# Antibody Fv variants against a glyoxalase

The target is a glyoxalase from Actinomycetes.

Target sequence: MAIGELHDVVFDCPDPDALAEFYRQLVGGEILDSDGHWTTLATPRGRVSFQRVDDYSPPKWPGQEHPQQIHLDVKVANLDESEPLVLELGATRLDGAPNGFRVYADPAGHPFCLVTS

Starting Fv, numbered sequentially along its heavy (H:) and light (L:) chains: VH: EVQLVQSGAEVKKPGESLKISCKGSGYIYTLFAIGWVRQMPGKGLEWMGMIKLYSDKIYYSEKFKVQVTISADKSISTAYLQWSSLKASDTAMYYCARITVGVTVYMDYWGQGTLVTVSS VL: DIVMTQTPLSLSVTPGQPASISCRSSQSLLKSYGNAPLHWYLQKPGQSPQLLIYEVSNRFSGVPDRFSGSGSGTDFTLKISRVEAEDVGVYYCMQQSYDSSTFGQGTKVEIK

Co-folded model of the target and the binder:
């Protein structure tokens, strides 16, 4: 018996509405609860929320100096077809992608992966 | 291929209204902000304000907040700068610029400018 | 609120020689992490401004490597290692955040 239910995964960022719109275009969903400090994206697979942090410090990838602790995997049909689309959204390709996935930073510097399986 | 194309030069009289435009193309319009910058004849650049297209929130610098209106029509990827009653001191070049939003913000692509001349 | 002060306001350079422009802010632009929100723009004669350097030291796409930026806190510098004829114009530093944006007064660079 679980004590509770997963409600959100929350990202820290400097502009919750900007990052929510990036992810809305990446994974779909509906934007809720936009108040300038907090924005929620209700996706088909769950809620992803964005919390404003003043003097925001992004994670660094790769390495452990300012490591990410969590990241999203975004499933796509084809990496080569999807890459120009995510770059157009404002993502940045990061180094070190083996076969089957590629690593990017979102506009707030959070690493995420495109995967095919 | 990011382009910002501004409306043409304007010659106006004091007291007239004016709305100038800045049309963006070659990118996803609603992921960015559009800023406006004034340059008076022979002078430097002055920040006027911006509209965040992803939230419709508008920021005005204190100097300009009662002098102009910033707006946008996202359906045609166009931002606007508008005066209800022009003054001779509004004579200037007006630039729009696309603002990349991320860890920090900066203007990466600029329009060609719109010269506004207000004289009797 | 934040005043950006450029020195010199005018610079006359022999072609092929270096140039250096200073930008000072009235308040620290230090962040907990990452580069300050300090950017450099060039306005060539008769043209609109163009981005050269963003976040202190990052060259924008297509900007030649003879341009470099450095600094932190309140003191920032743009350097041109070898000035060419196409580099003439007015250089502006700018601090820009989500809540505040200010240009410096500009530095005119000419070839003598």
């Amino acid at each position: 018996m679980a004590i509770g239910e997963l409600h959100d995964v929350v990202f820290d960022c400097p502009d919750p509405d900007a990052l929510a719109e990036f992810y809305r275009q990446l994974v779909g969903g509906e934007i809720l609860d936009s108040d300038g400090h907090w924005t929620t994206l209700a996706t088909p697979r769950g809620r992803v929320s964005f919390q404003r942090v003043d003097d925001y410090s992004p994670p660094k990838w790769p390495g452990q100096e300012h490591p990410q602790q969590i990241h999203l995997d975004v499933k796509v049909a084809n990496l080569d077809e999807s890459e120009p689309l995510v770059l157009e959204l404002g993502a940045t390709r990061l180094d070190g992608a083996p076969n089957g996935f590629r690593v990017y930073a979102d506009p707030a510097g959070h690493p995420f992966c495109l995967v095919t399986s | 291929e990011v382009q910002l194309v501004q409306s043409g030069a304007e010659v106006k009289k004091p007291g007239e209204s004016l709305k100038i435009s800045c049309k963006g193309s070659g990118y996803i319009y609603t992921l960015f902000a559009i800023g406006w910058v004034r340059q008076m004849p022979g002078k430097g650049l002055e920040w006027m304000g911006m509209i965040k297209l992803y939230s419709d929130k508008i920021y005005y610098s204190e100097k300009f907040k009662v002098q102009v209106t910033i707006s946008a029509d996202k359906s045609i990827s166009t931002a606007y700068l508008q005066w209800s009653s022009l003054k001779a001191s509004d004579t200037a070049m007006y630039y729009c610029a696309r603002i990349t939003v991320g860890v920090t913000v900066y203007m990466d692509y600029w329009g060609q400018g719109t010269l506004v001349t207000v004289s009797s | 609120d934040i005043v950006m002060t450029q020195t010199p306001l005018s610079l006359s350079v022999t072609p092929g020689q270096p140039a250096s422009i200073s930008c000072r802010s009235s308040q620290s632009l230090l962040k907990s992490y990452g580069n300050a929100p300090l950017h450099w723009y060039l306005q060539k004669p008769g043209q609109s401004p163009q981005l050269l350097i963003y976040e202190v030291s990052n060259r924008f796409s297509g900007v030649p490597d003879r341009f470099s930026g450095s600094g932190s806190g309140t003191d920032f510098t743009l350097k041109i290692s070898r000035v060419e004829a196409e580099d003439v114009g007015v250089y502006y530093c700018m601090q820009q955040s989500y809540d505040s944006s200010t240009f410096g007064q500009g530095t005119k660079v000419e070839i003598k």

All structures and binding effects described here are computed, not measured.

## Step 1: K to N at position L:31

L:K31, in CDR-L1, only grazes target residues D55 and Y56. Incorporating N here is predicted to reduce affinity sharply. The variant cannot be placed reliably on the target. Such light contacts hardly explain the loss, although a positive charge near the acidic D55 may matter.

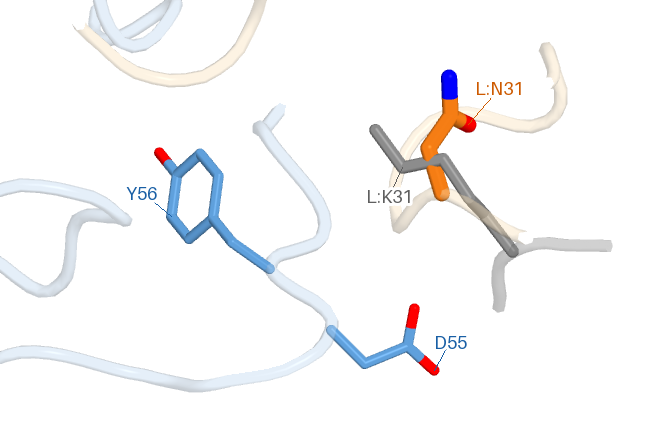
K to N at L:31, overlaid on the earlier pose near D55 and Y56, with the old side chain gray, the new one orange and target residues blue. Only one of the repeated predictions is pictured each time, with dashes for its possible hydrogen bonds; a bond that most other predictions lack is treated as absent in the text.

## Step 2: Y to P at position L:98

L:Y98, in CDR-L3, rests against target P14 and D15. Introducing P into the starting design decreases its predicted affinity. No dependable binding pose emerges. Proline removes the aromatic ring and restricts the backbone, and either could be responsible.

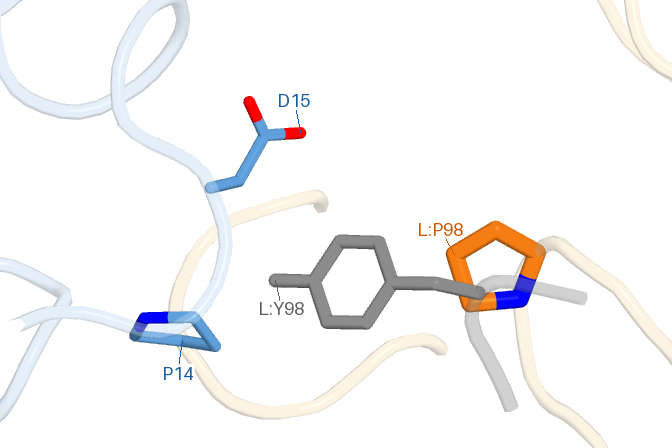
Y to P at L:98, overlaid on the earlier pose beside target P14 and D15.

## Step 3: Y to D at position H:54

H:Y54, in CDR-H2, hydrogen-bonds to target D15 and lies across D15, D17, A18 and E21. For D at this position, the model expects binding to fall steeply. The resulting pose is uncertain. Aspartate probably gives up the ring's packing while bringing a negative charge to three acidic residues.

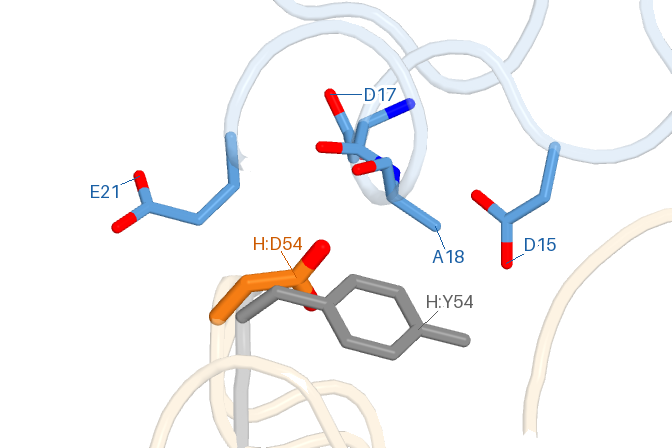
Y to D at H:54, overlaid on the earlier pose with target D15, D17, A18 and E21.

## Step 4: Y to F at position L:33

L:Y33, in CDR-L1, contacts target S57, K60 and H66. The F variant is predicted to bind worse, so the starting design remains the running best. The new contacts cannot be assigned with confidence. Only the hydroxyl is removed, which suggests that this polar patch disfavors a purely hydrophobic ring.

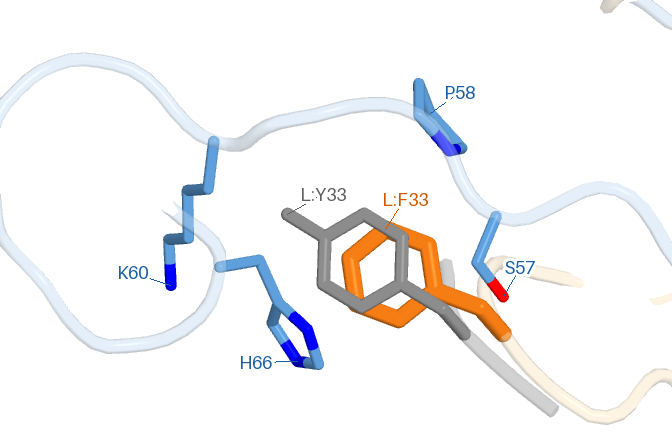
Y to F at L:33, with target S57, P58, K60 and H66.

## Step 5: T to Y at position H:100

H:T100, in CDR-H3, makes no consistent contact with the target. Incorporating Y is predicted to boost affinity, and this variant becomes the running best.

H:Y100 hydrogen-bonds to the backbone of target G90 and sits against G90 and P107. Elsewhere, H:L31 gains contact with target F22, while H:I28 leaves target L89, H:T30 loses its hydrogen bond to target Q25, and L:S32 loses its backbone hydrogen bond to target D55. The longer side chain apparently bridges a gap that threonine cannot, outweighing those losses.

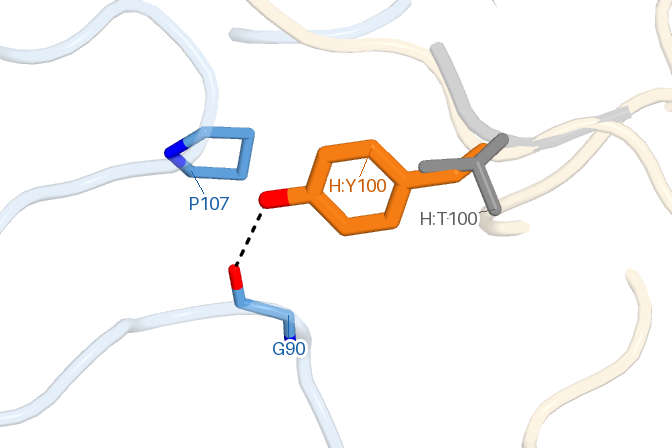
T to Y at H:100, with target G90 and P107.

## Step 6: V to I at position H:103

H:V103, in CDR-H3, nestles against target Y56, P58 and A108 and shares a main-chain hydrogen bond with P107. Introducing I leaves predicted affinity essentially unchanged, and V is kept. H:I103 retains all these contacts except Y56, so the extra carbon seems tolerated but unproductive.

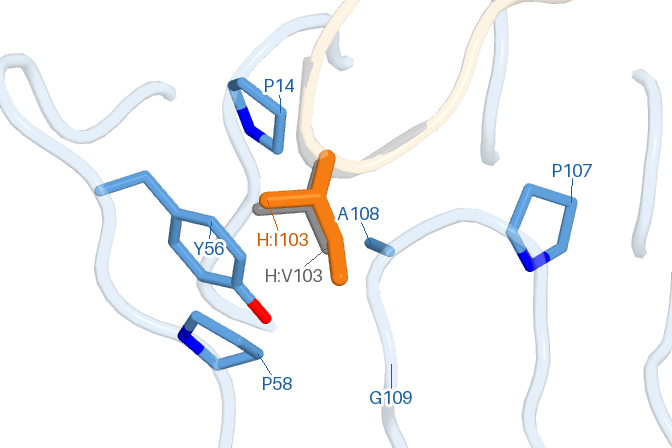
V to I at H:103, with target residues including Y56, P58, P107 and A108.

## Step 7: V to Y at position H:103

This mutation replaces the same valine, beside target Y56, P58, P107 and A108, with an aromatic residue. For Y, the model expects binding to fall. H:Y103 keeps Y56, P58 and the main-chain bond but loses A108, while H:I28 picks up target Q25. The site probably fits a compact, branched side chain better than a ring.

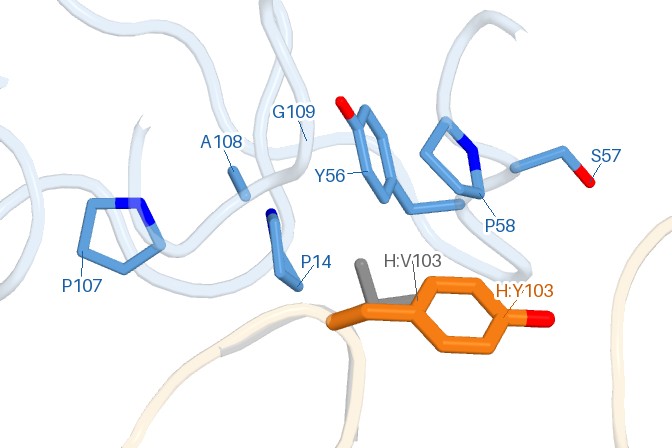
V to Y at H:103, with target residues including Y56, S57, P58, P107 and A108.

## Step 8: S to N at position H:55

H:S55, in CDR-H2, lies against target D17. The N variant is predicted to bind far better and becomes the running best. H:N55 keeps the contact and adds a hydrogen bond to D17. Its amide reaches farther than the serine hydroxyl, which likely brings a donor within range of this acidic residue.

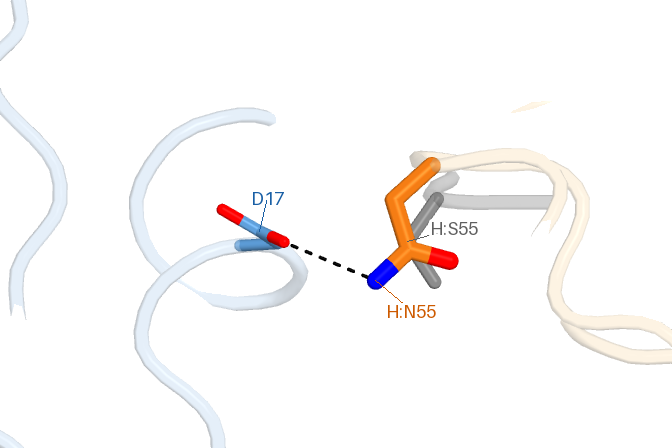
S to N at H:55, with target D17.

## Step 9: M to L at position H:107 and Y to F at position L:98

H:M107, in CDR-H3, has no stable target contact, while L:Y98 meets target P14 and D15. Incorporating both mutations is not expected to alter affinity appreciably, and neither is kept. H:L107 also stays out of steady contact, and L:F98 preserves the packing. Together with the proline result, this suggests that the ring at L:98 matters more than its hydroxyl.

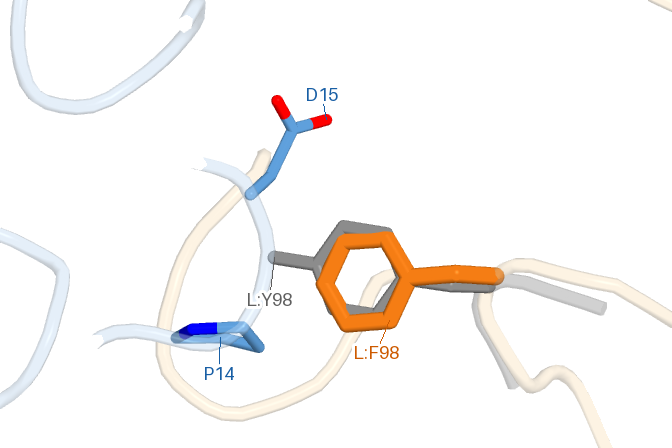
Y to F at L:98, with target P14 and D15.

## Step 10: Y to G at position H:27

H:Y27, in CDR-H1, only brushes target E88. Introducing G leaves computed affinity about the same, and the running best stands. H:G27 forms a backbone hydrogen bond to E88. Either the ring contributes little or the new bond offsets its removal.

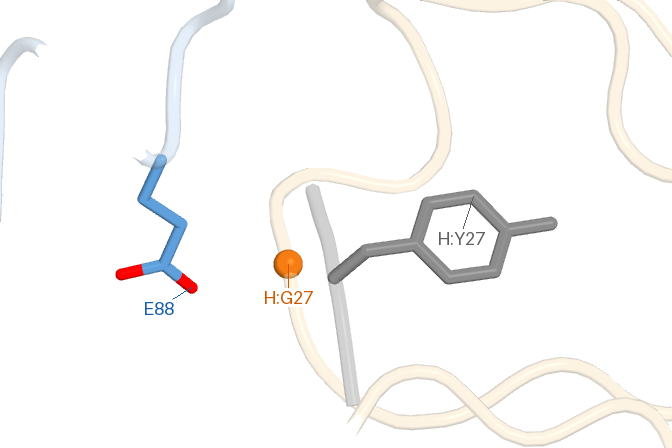
Y to G at H:27, with target E88.

## Step 11: L to W at position H:31 and K to H at position H:57

H:L31, in CDR-H1, fits against the target's helical residues E21, F22, Q25 and L89. H:K57, in CDR-H2, skims target G36. For this pair, the model expects binding to fall sharply.

H:W31 loses F22, and H:H57 just reaches target D17. The hydrogen bonds from H:T30 to target E21 and from L:S32 to target D55 disappear. Tryptophan may be too bulky here, but the effects of the two mutations cannot be separated.

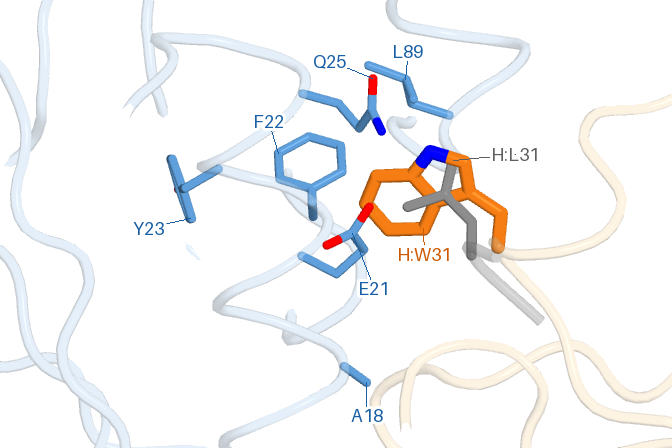
L to W at H:31, with target residues including E21, F22, Q25 and L89.

## Step 12: Y to S at position L:33 and D to E at position L:99

In the running best, L:Y33 makes a backbone hydrogen bond to target S57 and contacts S57, P58 and H66. L:D99, in CDR-L3, has no lasting target contact. The double variant is predicted to bind better, and both mutations are carried forward.

L:S33 touches only S57, L:E99 gains no steady contact, and L:K31 loses a hydrogen bond to the backbone of target Y56. These contacts do not explain the gain, and neither mutation can be credited alone.

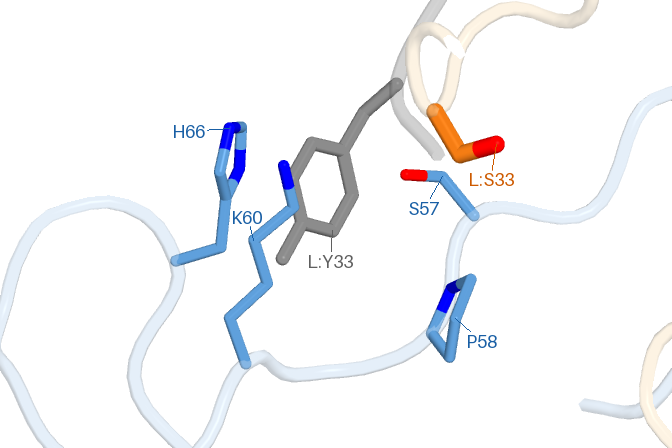
Y to S at L:33, with target S57, P58, K60 and H66.

## Step 13: V to Y at position H:103

With H:N55, L:S33 and L:E99 in place, H:V103 still contacts target Y56, P58 and A108 and bonds to the P107 backbone. Incorporating Y is predicted to reduce affinity. As in step 7, the A108 contact is lost, and here L:S33 also parts from target S57. The same result in two backgrounds supports a poor fit for the ring.

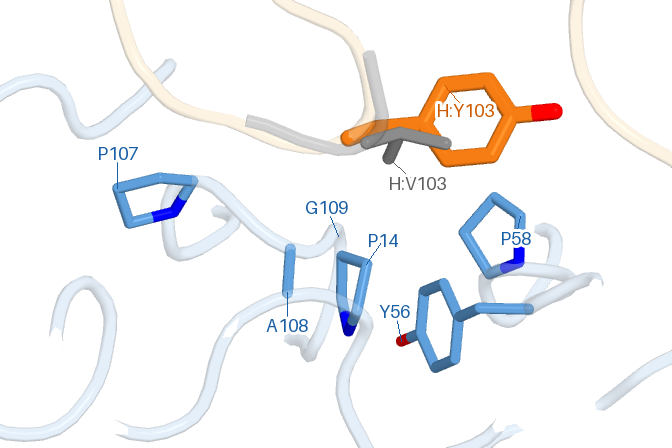
V to Y at H:103, with target P14, Y56, P58, P107, A108 and G109.

## Step 14: L to F at position H:31

H:L31 sits among target E21, F22, Q25 and L89. Introducing F greatly decreases predicted affinity. H:F31 trades Q25 for target P107, and H:I28 regains target L89. The contacts alone do not account for so large a drop. Since the variant carrying W also fares badly, the helical surface may prefer leucine's shape to a larger, flat ring.

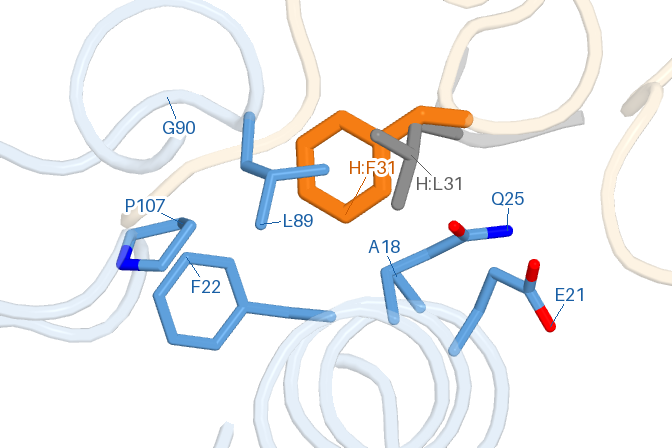
L to F at H:31, with target residues including E21, F22, Q25, L89 and P107.

## Step 15: Y to R at position H:54 and S to Y at position L:32

H:Y54 covers target D15, D17, A18 and E21 and hydrogen-bonds to D15. L:S32, in CDR-L1, bonds to target D55 through both backbone and side chain. For these mutations together, the model expects binding to fall steeply.

No reliable pose is found, and either mutation could be responsible. Arginine's charge might suit the acidic patch without replacing the ring's packing, and tyrosine may be too large to reproduce serine's bonding to D55.

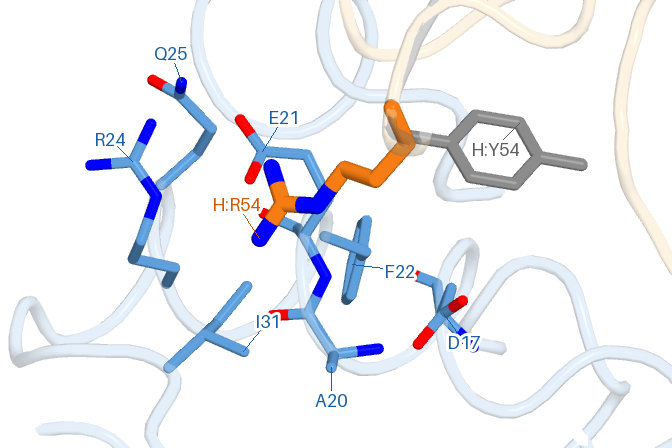
Y to R at H:54, overlaid on the earlier pose with target residues including D17, A20, E21 and R24.

## Step 16: Y to R at position H:100 and S to N at position L:33

H:Y100 lies against target G90 and P107 and bonds to the G90 backbone, while L:S33 touches target S57. The double variant is predicted to bind worse and is not kept.

H:R100 scarcely reaches G90, whereas L:N33 retains S57. H:V101 loses target D15 and A18, H:V103 loses target Y56, and H:T30 gains packing against target E21. The pattern suggests a loosened CDR-H3, although neither mutation is tested alone.

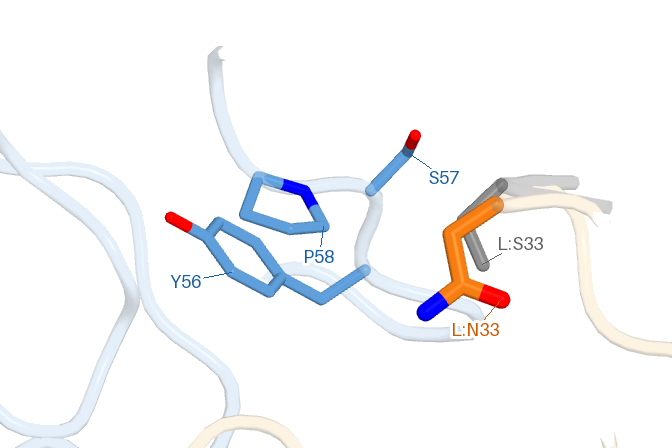
S to N at L:33, with target Y56, S57 and P58.

## Overall best design

The best design carries T to Y at H:100, S to N at H:55, Y to S at L:33 and D to E at L:99. It is predicted to bind far better than the start, with a confidently modelled interface.

Its sequence: VH: EVQLVQSGAEVKKPGESLKISCKGSGYIYTLFAIGWVRQMPGKGLEWMGMIKLYNDKIYYSEKFKVQVTISADKSISTAYLQWSSLKASDTAMYYCARIYVGVTVYMDYWGQGTLVTVSS VL: DIVMTQTPLSLSVTPGQPASISCRSSQSLLKSSGNAPLHWYLQKPGQSPQLLIYEVSNRFSGVPDRFSGSGSGTDFTLKISRVEAEDVGVYYCMQQSYESSTFGQGTKVEIK

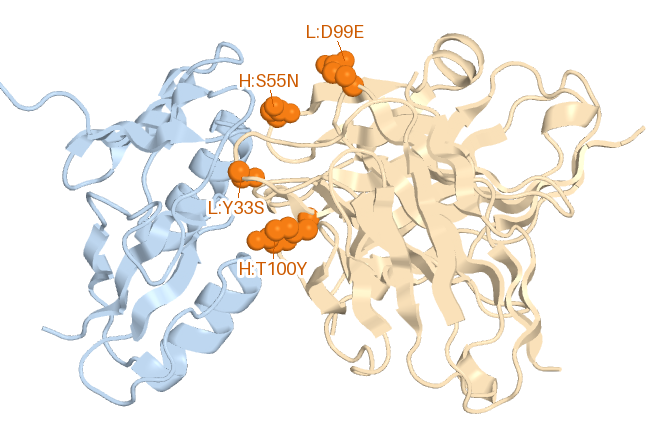
The final complex, with the target pale blue, the binder pale orange and side chains that differ from the start as orange spheres.

## What the predictions favor

Around the target's acidic D15, D17 and E21, the predictions favor hydrogen-bond donors combined with packing: tyrosine at H:54, asparagine at H:55 and an aromatic ring at L:98. In the modelled complex, H:K52 adds a salt bridge to D15, H:T30 bonds to E21 and H:V101 contacts D15 and A18, although these positions are not varied.

Elsewhere, fit appears to count for more than bulk. Leucine suits H:31 against the target helices, valine or isoleucine suits H:103, and tyrosine at H:100 reaches target G90 and P107. Along target D55 to S57, the favored arrangement is L:K31 followed by small polar serines at L:32 and L:33, the latter supported only together with L:E99.

The predictions argue against aromatic rings at H:31 and H:103, aspartate at H:54, asparagine at L:31, phenylalanine at L:33 and proline at L:98. Arginine in place of H:Y54 or H:Y100 also looks unfavorable, though that evidence comes only from paired mutations.